Scientist: How does a nanobody hold on to a patch where acidic side chains, lysines, loop amides and leucines all lie close together? Each asks for different chemistry. Our target is a HicA family addiction module toxin from the Patescibacteria group.

Target sequence: MTRLPAITHREVIKAARKLGFLKDHQRGSHLVMRNPQNKLRVVIPIHAGRTLKKGTLKGILQDLEISTKDFVKLLKTKK

Starting nanobody: DVQLVESGGGLVQPGGSLRLSCAASESISDFPSLAWYRQGPGEQRELVAVIRKDGSTEYADSVKGRFTISRDNAKNMVYLLMSNLRPEDTAVYYCNRRNFLPWGQGTQVTVSS

Predicted complex (target, then binder):
Amino acid sequence: MTRLPAITHREVIKAARKLGFLKDHQRGSHLVMRNPQNKLRVVIPIHAGRTLKKGTLKGILQDLEISTKDFVKLLKTKK
Amino acid sequence: DVQLVESGGGLVQPGGSLRLSCAASESISDFPSLAWYRQGPGEQRELVAVIRKDGSTEYADSVKGRFTISRDNAKNMVYLLMSNLRPEDTAVYYCNRRNFLPWGQGTQVTVSS
Repeated sequence: MTRLPAITHREVIKAARKLGFLKDHQRGSHLVMRNPQNKLRVVIPIHAGRTLKKGTLKGILQDLEISTKDFVKLLKTKK
Repeated sequence: DVQLVESGGGLVQPGGSLRLSCAASESISDFPSLAWYRQGPGEQRELVAVIRKDGSTEYADSVKGRFTISRDNAKNMVYLLMSNLRPEDTAVYYCNRRNFLPWGQGTQVTVSS
């Protein structure tokens, strides 16, 4: 069982950018990112200084179509 | 880390059929999705077909009813069965995880009389 780390919006945005997602627009505290090659879309809550709830993070990973293992690996990759 | 190698391309006449194969270097059972893409001469790469872990599929409008994506987790294989091929299906075909950026060499499909 891969443990989900305590993650902020910054780490999610970083992982999404490594996968090729680009910022599309923001509606209030929610950032929409899209990947033009695979047509995926993700919505990321932006809350400064707060970690994402585990349920919210799980939903984001489902929208990115990556496993928790993939996500952790992306965060450990340099740049 | 995961390598995906495409094969099965070739020259085929219009109306013909061809099955492409994609071999993975490790287990694909945990991948949320796998996909086929193609890039024709002078064109941008386009998403052709997706198969998800739960077995659901998705196709580009241009290939619906003619192409079928499938996977065999025991063999670590993904397939694309192409039927009723047309000259506009001529392209290099790529297999990839839907979010995996590095591309393999692809396999050339040429539909010509």

Colleague: The structures and binding outcomes here are all computed predictions, not measurements. Numbering runs sequentially along each chain, with no antibody scheme. At the start, binder R52 and R98 form salt bridges with target E65, binder R97 pairs with target D70, and binder D1 with target K73. Each step mutates the working design, meaning the best binder so far, and is compared with it.

Scientist: Real talk, is S33A with L101P bad news for binding?

Colleague: No, good news: predicted binding rises, and both mutations enter the working design. In CDR1, S33 hydrogen-bonds to target E65, while alanine only grazes it. In CDR3, leucine and proline alike just brush target K18 and L19. Elsewhere, binder P32, L47 and R97 gain packing against target S67, N38 and D70 respectively, while binder R98 loses its contacts with target N38. The benefit may come from a resettled interface, but neither mutation can be credited alone.

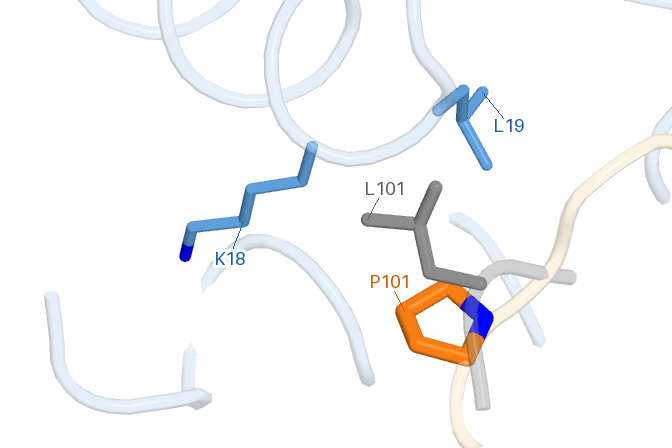
L101P beside target K18 and L19, with the old binder laid onto the new pose, the old side chain gray, the new one orange and target residues blue. Only one of the repeated predictions is pictured each time, with dashes for its possible hydrogen bonds; the description keeps to bonds found in a majority of the models.

Scientist: Will P32L with N99G let the binder engage the target more strongly?

Colleague: No, less strongly in the prediction, so the working design stands. Its CDR1 P32 rests against target E65, I66 and S67, and its CDR3 N99 now hydrogen-bonds to target Q37. The variant has no reliable pose. Removing a proline and adding a glycine could loosen both loops.

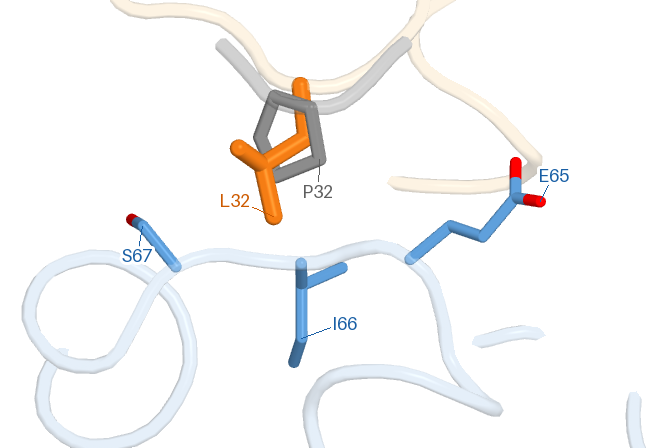
P32L with target E65, I66 and S67.

Scientist: Is S56T with N99S an upgrade?

Colleague: Yes, a predicted upgrade, and both are carried forward. CDR2 position 56 makes no lasting target contact with either side chain. At binder position 99, the hydrogen bond to target Q37 gives way to light contact with target L19, N35, Q37 and N38, while the backbone of binder R98 regains a hydrogen bond to target N38. The smaller serine may fit better beside this amide-rich stretch, though the contacts don't settle the cause.

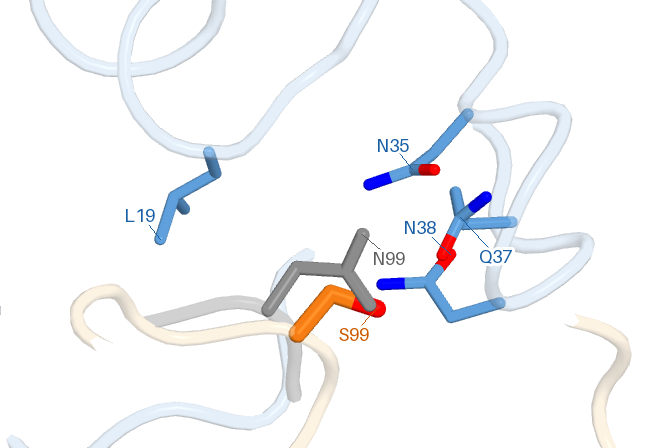
N99S among target L19, N35, Q37 and N38.

Scientist: Would the P32L and R52G variant hurt the binder's grip on the target?

Colleague: Yes, it is expected to weaken binding greatly, and neither mutation is kept. Binder P32 lies against the target's E65 to S67 loop, and R52 in CDR2 pairs with that same E65. The new contacts are uncertain, but glycine cannot form a salt bridge, which plausibly contributes.

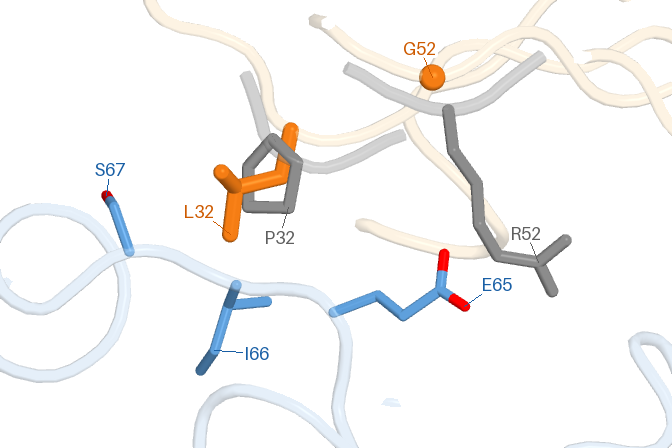
P32L and R52G near target E65, I66 and S67.

Scientist: Is R98Y with F100L bad news for binding?

Colleague: Yes, predicted binding suffers badly, so both are dropped. In CDR3, R98 pairs with target E65 and leans on target L40, while F100 sits against target L19, D70 and L74. The variant cannot be placed with confidence. It removes a positive charge at one position and an aromatic ring at the other, and this step cannot separate their effects.

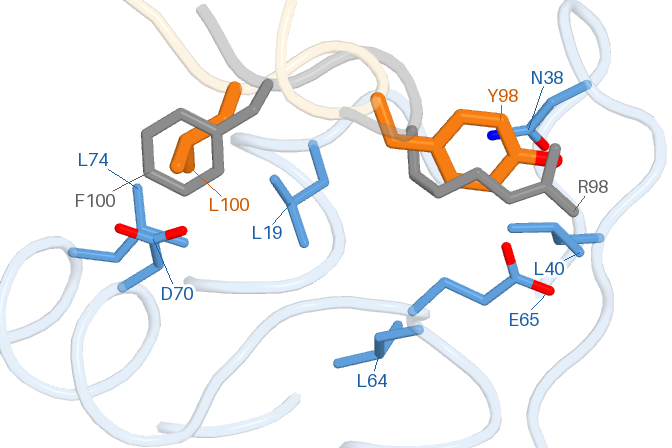
R98Y and F100L with target residues including L19, L40, E65, D70 and L74.

Scientist: Will R97V with R98V make the binder engage more strongly?

Colleague: No, far less strongly as modelled, and the working design is unchanged. These CDR3 arginines form salt bridges with target D70 and E65 respectively. Valine would remove the like-charge approach of binder R97 to target K73, but it can pair with neither acid. No dependable pose emerges.

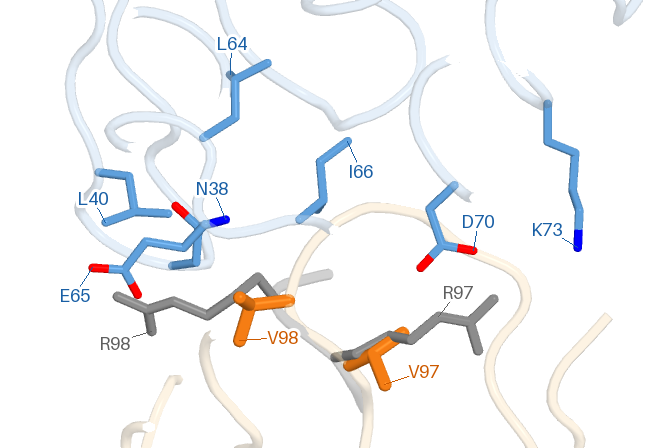
R97V and R98V laid onto the earlier design's pose, near target E65, D70 and K73.

Scientist: Is R98G with F100Y an upgrade?

Colleague: Yes, a large predicted upgrade, and both join the working design. Binder G98 has no stable target contact, giving up the arginine's hold on target N38, L40 and E65. Binder Y100 keeps the ring's packing against target L19, D70 and L74 and adds a hydrogen bond to the backbone of that D70, something tyrosine's hydroxyl makes possible. More hydrogen bonds appear, from binder framework residues Y37 and R45 to target N38 and Q37 respectively, and from binder S99 to the backbone of target L19.

So binder R98 is dispensable here, despite its salt bridge. Glycine may give CDR3 room to settle that tyrosine and valine do not, or those earlier variants may suffer from their partner mutations. The gain belongs to the pair.

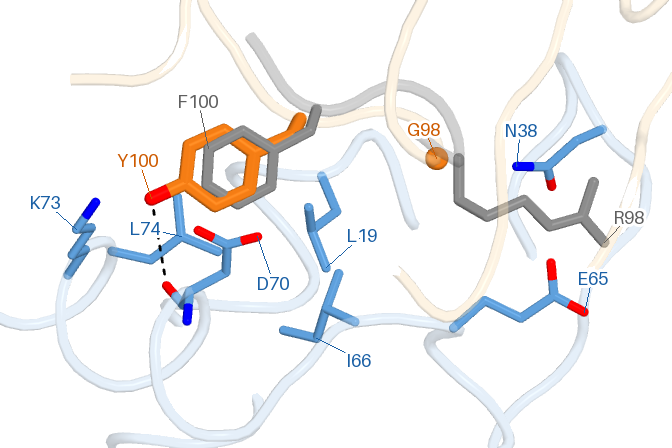
R98G and F100Y with target residues including L19, N38, E65, D70 and L74.

Scientist: Would P32F with R97K hurt the binder's grip?

Colleague: Yes, computed binding weakens sharply, and both are set aside. Binder P32 fits against target E65, I66 and S67, and binder R97 pairs with target D70. Phenylalanine may be too bulky for the proline's place, and lysine keeps the charge but changes its geometry. Without a trustworthy pose, both ideas remain inference.

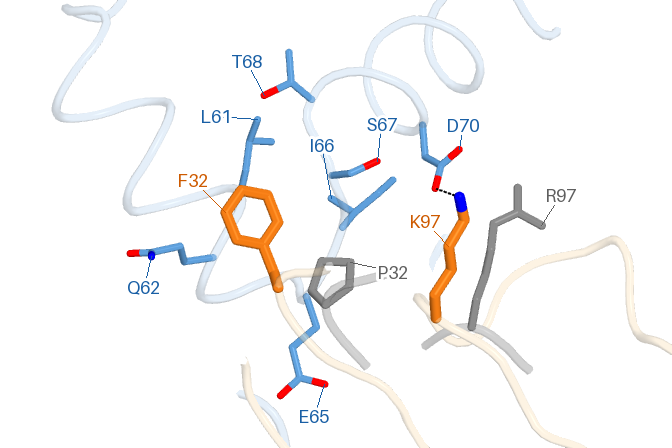
P32F and R97K with target residues including E65, I66, S67 and D70.

Scientist: Real talk, is R97K with P101G bad news?

Colleague: Yes, predicted binding suffers heavily, so neither stays. Binder K97 still forms the salt bridge with target D70. However, binder P101 by now packs against target K18 and L74, and glycine loses that contact. Binder Y37 also loses its hold on target N38, and binder R45 its hydrogen bond to target Q37. Proline may both cover the target's helical surface and brace CDR3, although lysine could share the blame. Keeping the charge pair is evidently not enough.

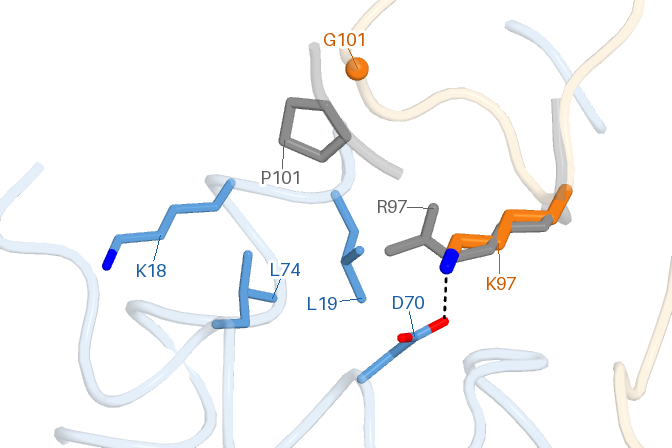
R97K and P101G with target K18, L19, D70 and L74.

Scientist: Will R97Y with P101S let the binder engage more strongly?

Colleague: No, predicted engagement is far weaker, and the pair is dropped. Tyrosine lacks the charge that binder R97 offers target D70, and serine lacks the nonpolar ring that binder P101 sets against target K18 and L74. Either loss could matter, and the variant's pose is unresolved.

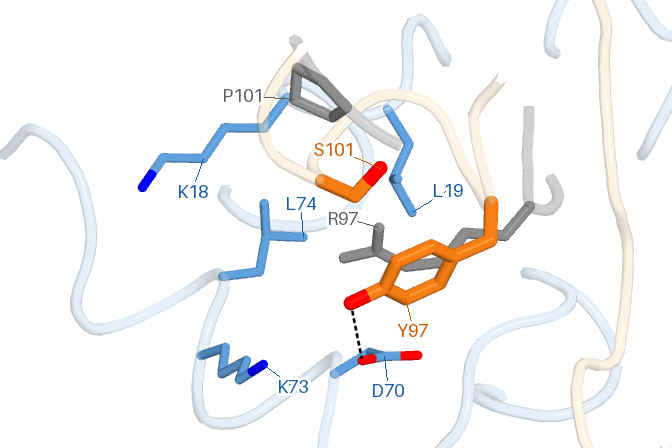
R97Y and P101S with target K18, L19, D70, K73 and L74.

Scientist: Is F31H with R97T an upgrade?

Colleague: No, a steep predicted downgrade, so the working design holds. In CDR1, F31 only skims target D70, whereas binder R97 forms a salt bridge with it. There is no reliable new pose, but short, neutral threonine cannot replace that bridge. Histidine might also disturb CDR1.

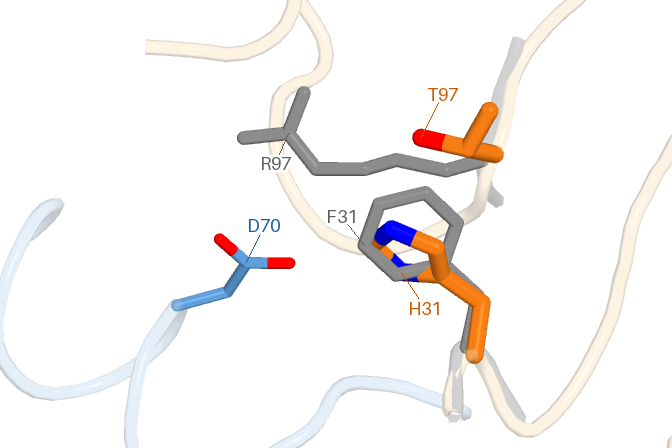
F31H and R97T laid onto the earlier design's pose, beside target D70.

Scientist: Would the F31Y and R52N variant hurt the grip?

Colleague: Yes, the modelled grip is much weaker, and neither is retained. Tyrosine adds a hydroxyl to a binder ring that hardly reaches target D70. Asparagine has neither the length nor the charge with which binder R52 meets target E65. That seems the likelier cost, though the variant's contacts are unknown.

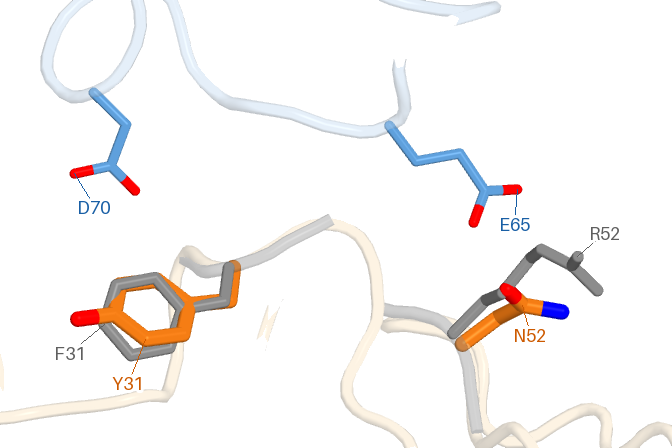
F31Y and R52N laid onto the earlier design's pose, with target E65 and D70.

Scientist: Is A33F with S99R bad news for binding?

Colleague: Yes, expected binding falls a long way, and both are discarded. Binder A33 now nestles against target E65, and binder S99 hydrogen-bonds to target N35 and the backbone of target L19. Much larger side chains may crowd these close approaches, but no confident structure confirms a clash.

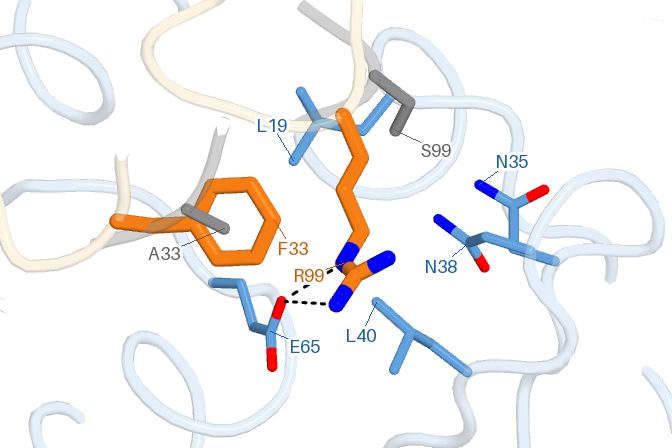
A33F and S99R with target L19, N35, N38, L40 and E65.

Scientist: Will R97Q with S99L strengthen engagement?

Colleague: No, it is predicted to be far weaker, so neither is adopted. Glutamine is polar but cannot reproduce the salt bridge from binder R97 to target D70. Leucine puts nonpolar bulk where binder S99 hydrogen-bonds to target L19 and N35. Both could hurt, and the pose is again uncertain.

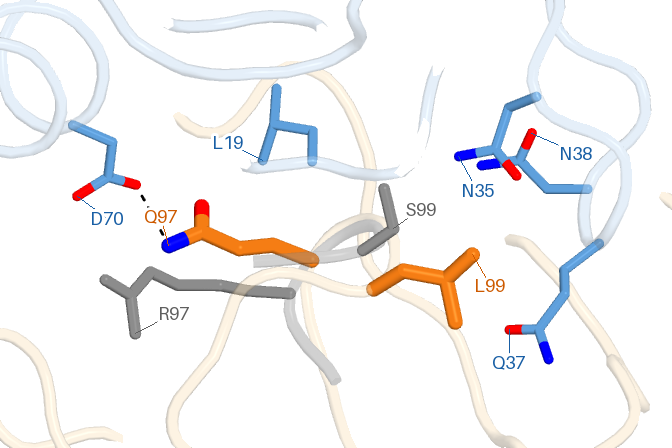
R97Q and S99L with target L19, N35, Q37, N38 and D70.

Scientist: Is A33N with R97T an upgrade?

Colleague: No, a major downgrade in computed binding, and the working design stays. Asparagine may fit poorly where binder A33 meets target E65, and threonine removes the charge facing target D70. The variant has no dependable placement to distinguish these explanations.

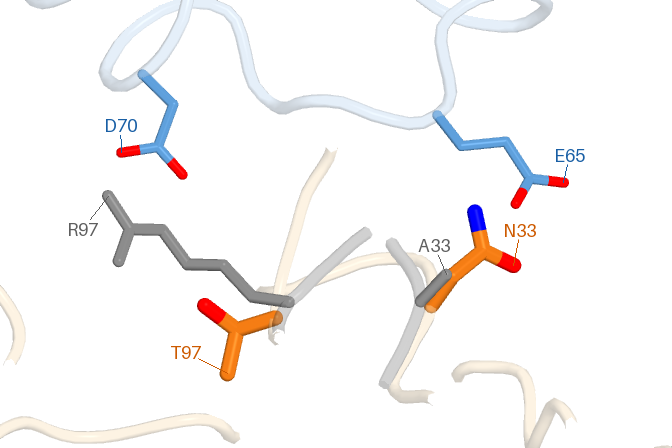
A33N and R97T laid onto the earlier design's pose, near target E65 and D70.

Scientist: Would F31Y with R52T hurt the binder's grip?

Colleague: Yes, predicted binding weakens severely, and both are left out. Binder F31 has only a glancing contact with target D70 to lose, while threonine forfeits the salt bridge from binder R52 to target E65. No reliable pose results. Glycine, asparagine and threonine at position 52 all accompany large losses, which suggests the arginine matters, although it is never changed alone.

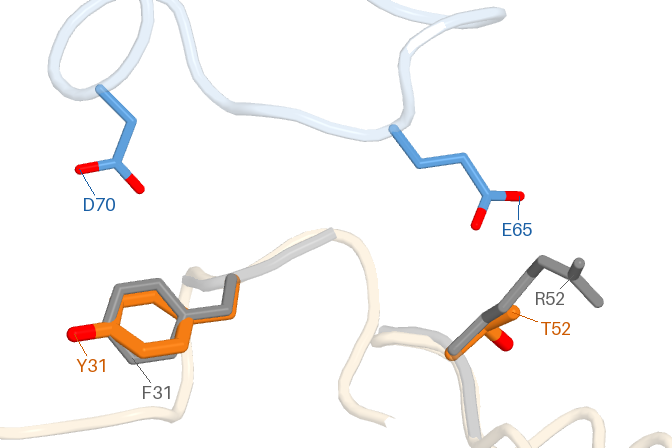
F31Y and R52T laid onto the earlier design's pose, beside target E65 and D70.

Scientist: Which design comes out best overall?

Colleague: The one carrying S33A, S56T, R98G, N99S, F100Y and L101P. Its predicted binding is far better than the starting nanobody's, and its interface is modelled with confidence.

Final sequence: DVQLVESGGGLVQPGGSLRLSCAASESISDFPALAWYRQGPGEQRELVAVIRKDGTTEYADSVKGRFTISRDNAKNMVYLLMSNLRPEDTAVYYCNRGSYPPWGQGTQVTVSS

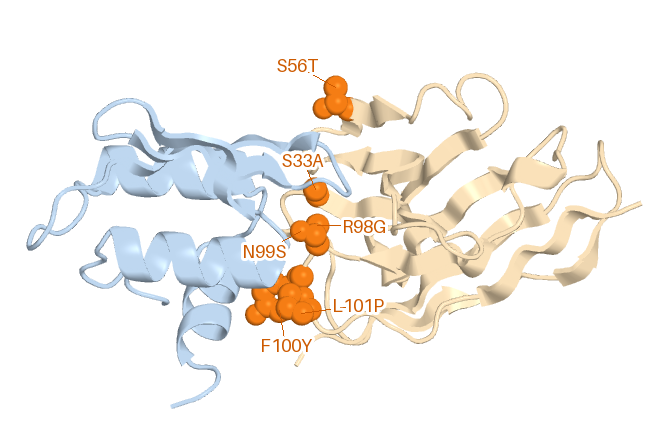
The whole final complex, with the target pale blue, the binder pale orange and side chains that differ from the start as orange spheres.

Scientist: What does this target want from a binder?

Colleague: The predictions favor arginines at binder positions 52 and 97, facing target E65 and D70, and compact binder residues P32 and A33 against the target's E65 loop. In CDR3 they favor glycine at 98, a small hydrogen-bonding serine at 99, a tyrosine at 100 that covers target L19 and L74 while bonding to the target's D70 backbone, and proline at 101 against target K18 and L74. The binder's framework contributes too, with Y37, R45 and L47 holding the target's Q37 and N38 loop.

Because the mutations come in pairs, these individual preferences are inferred. Within that limit, the predictions favor avoiding neutral replacements at binder positions 52 and 97, bulky side chains at 32, 33 and 99, and the loss of either proline, and they give no assurance that lysine can stand in for R97.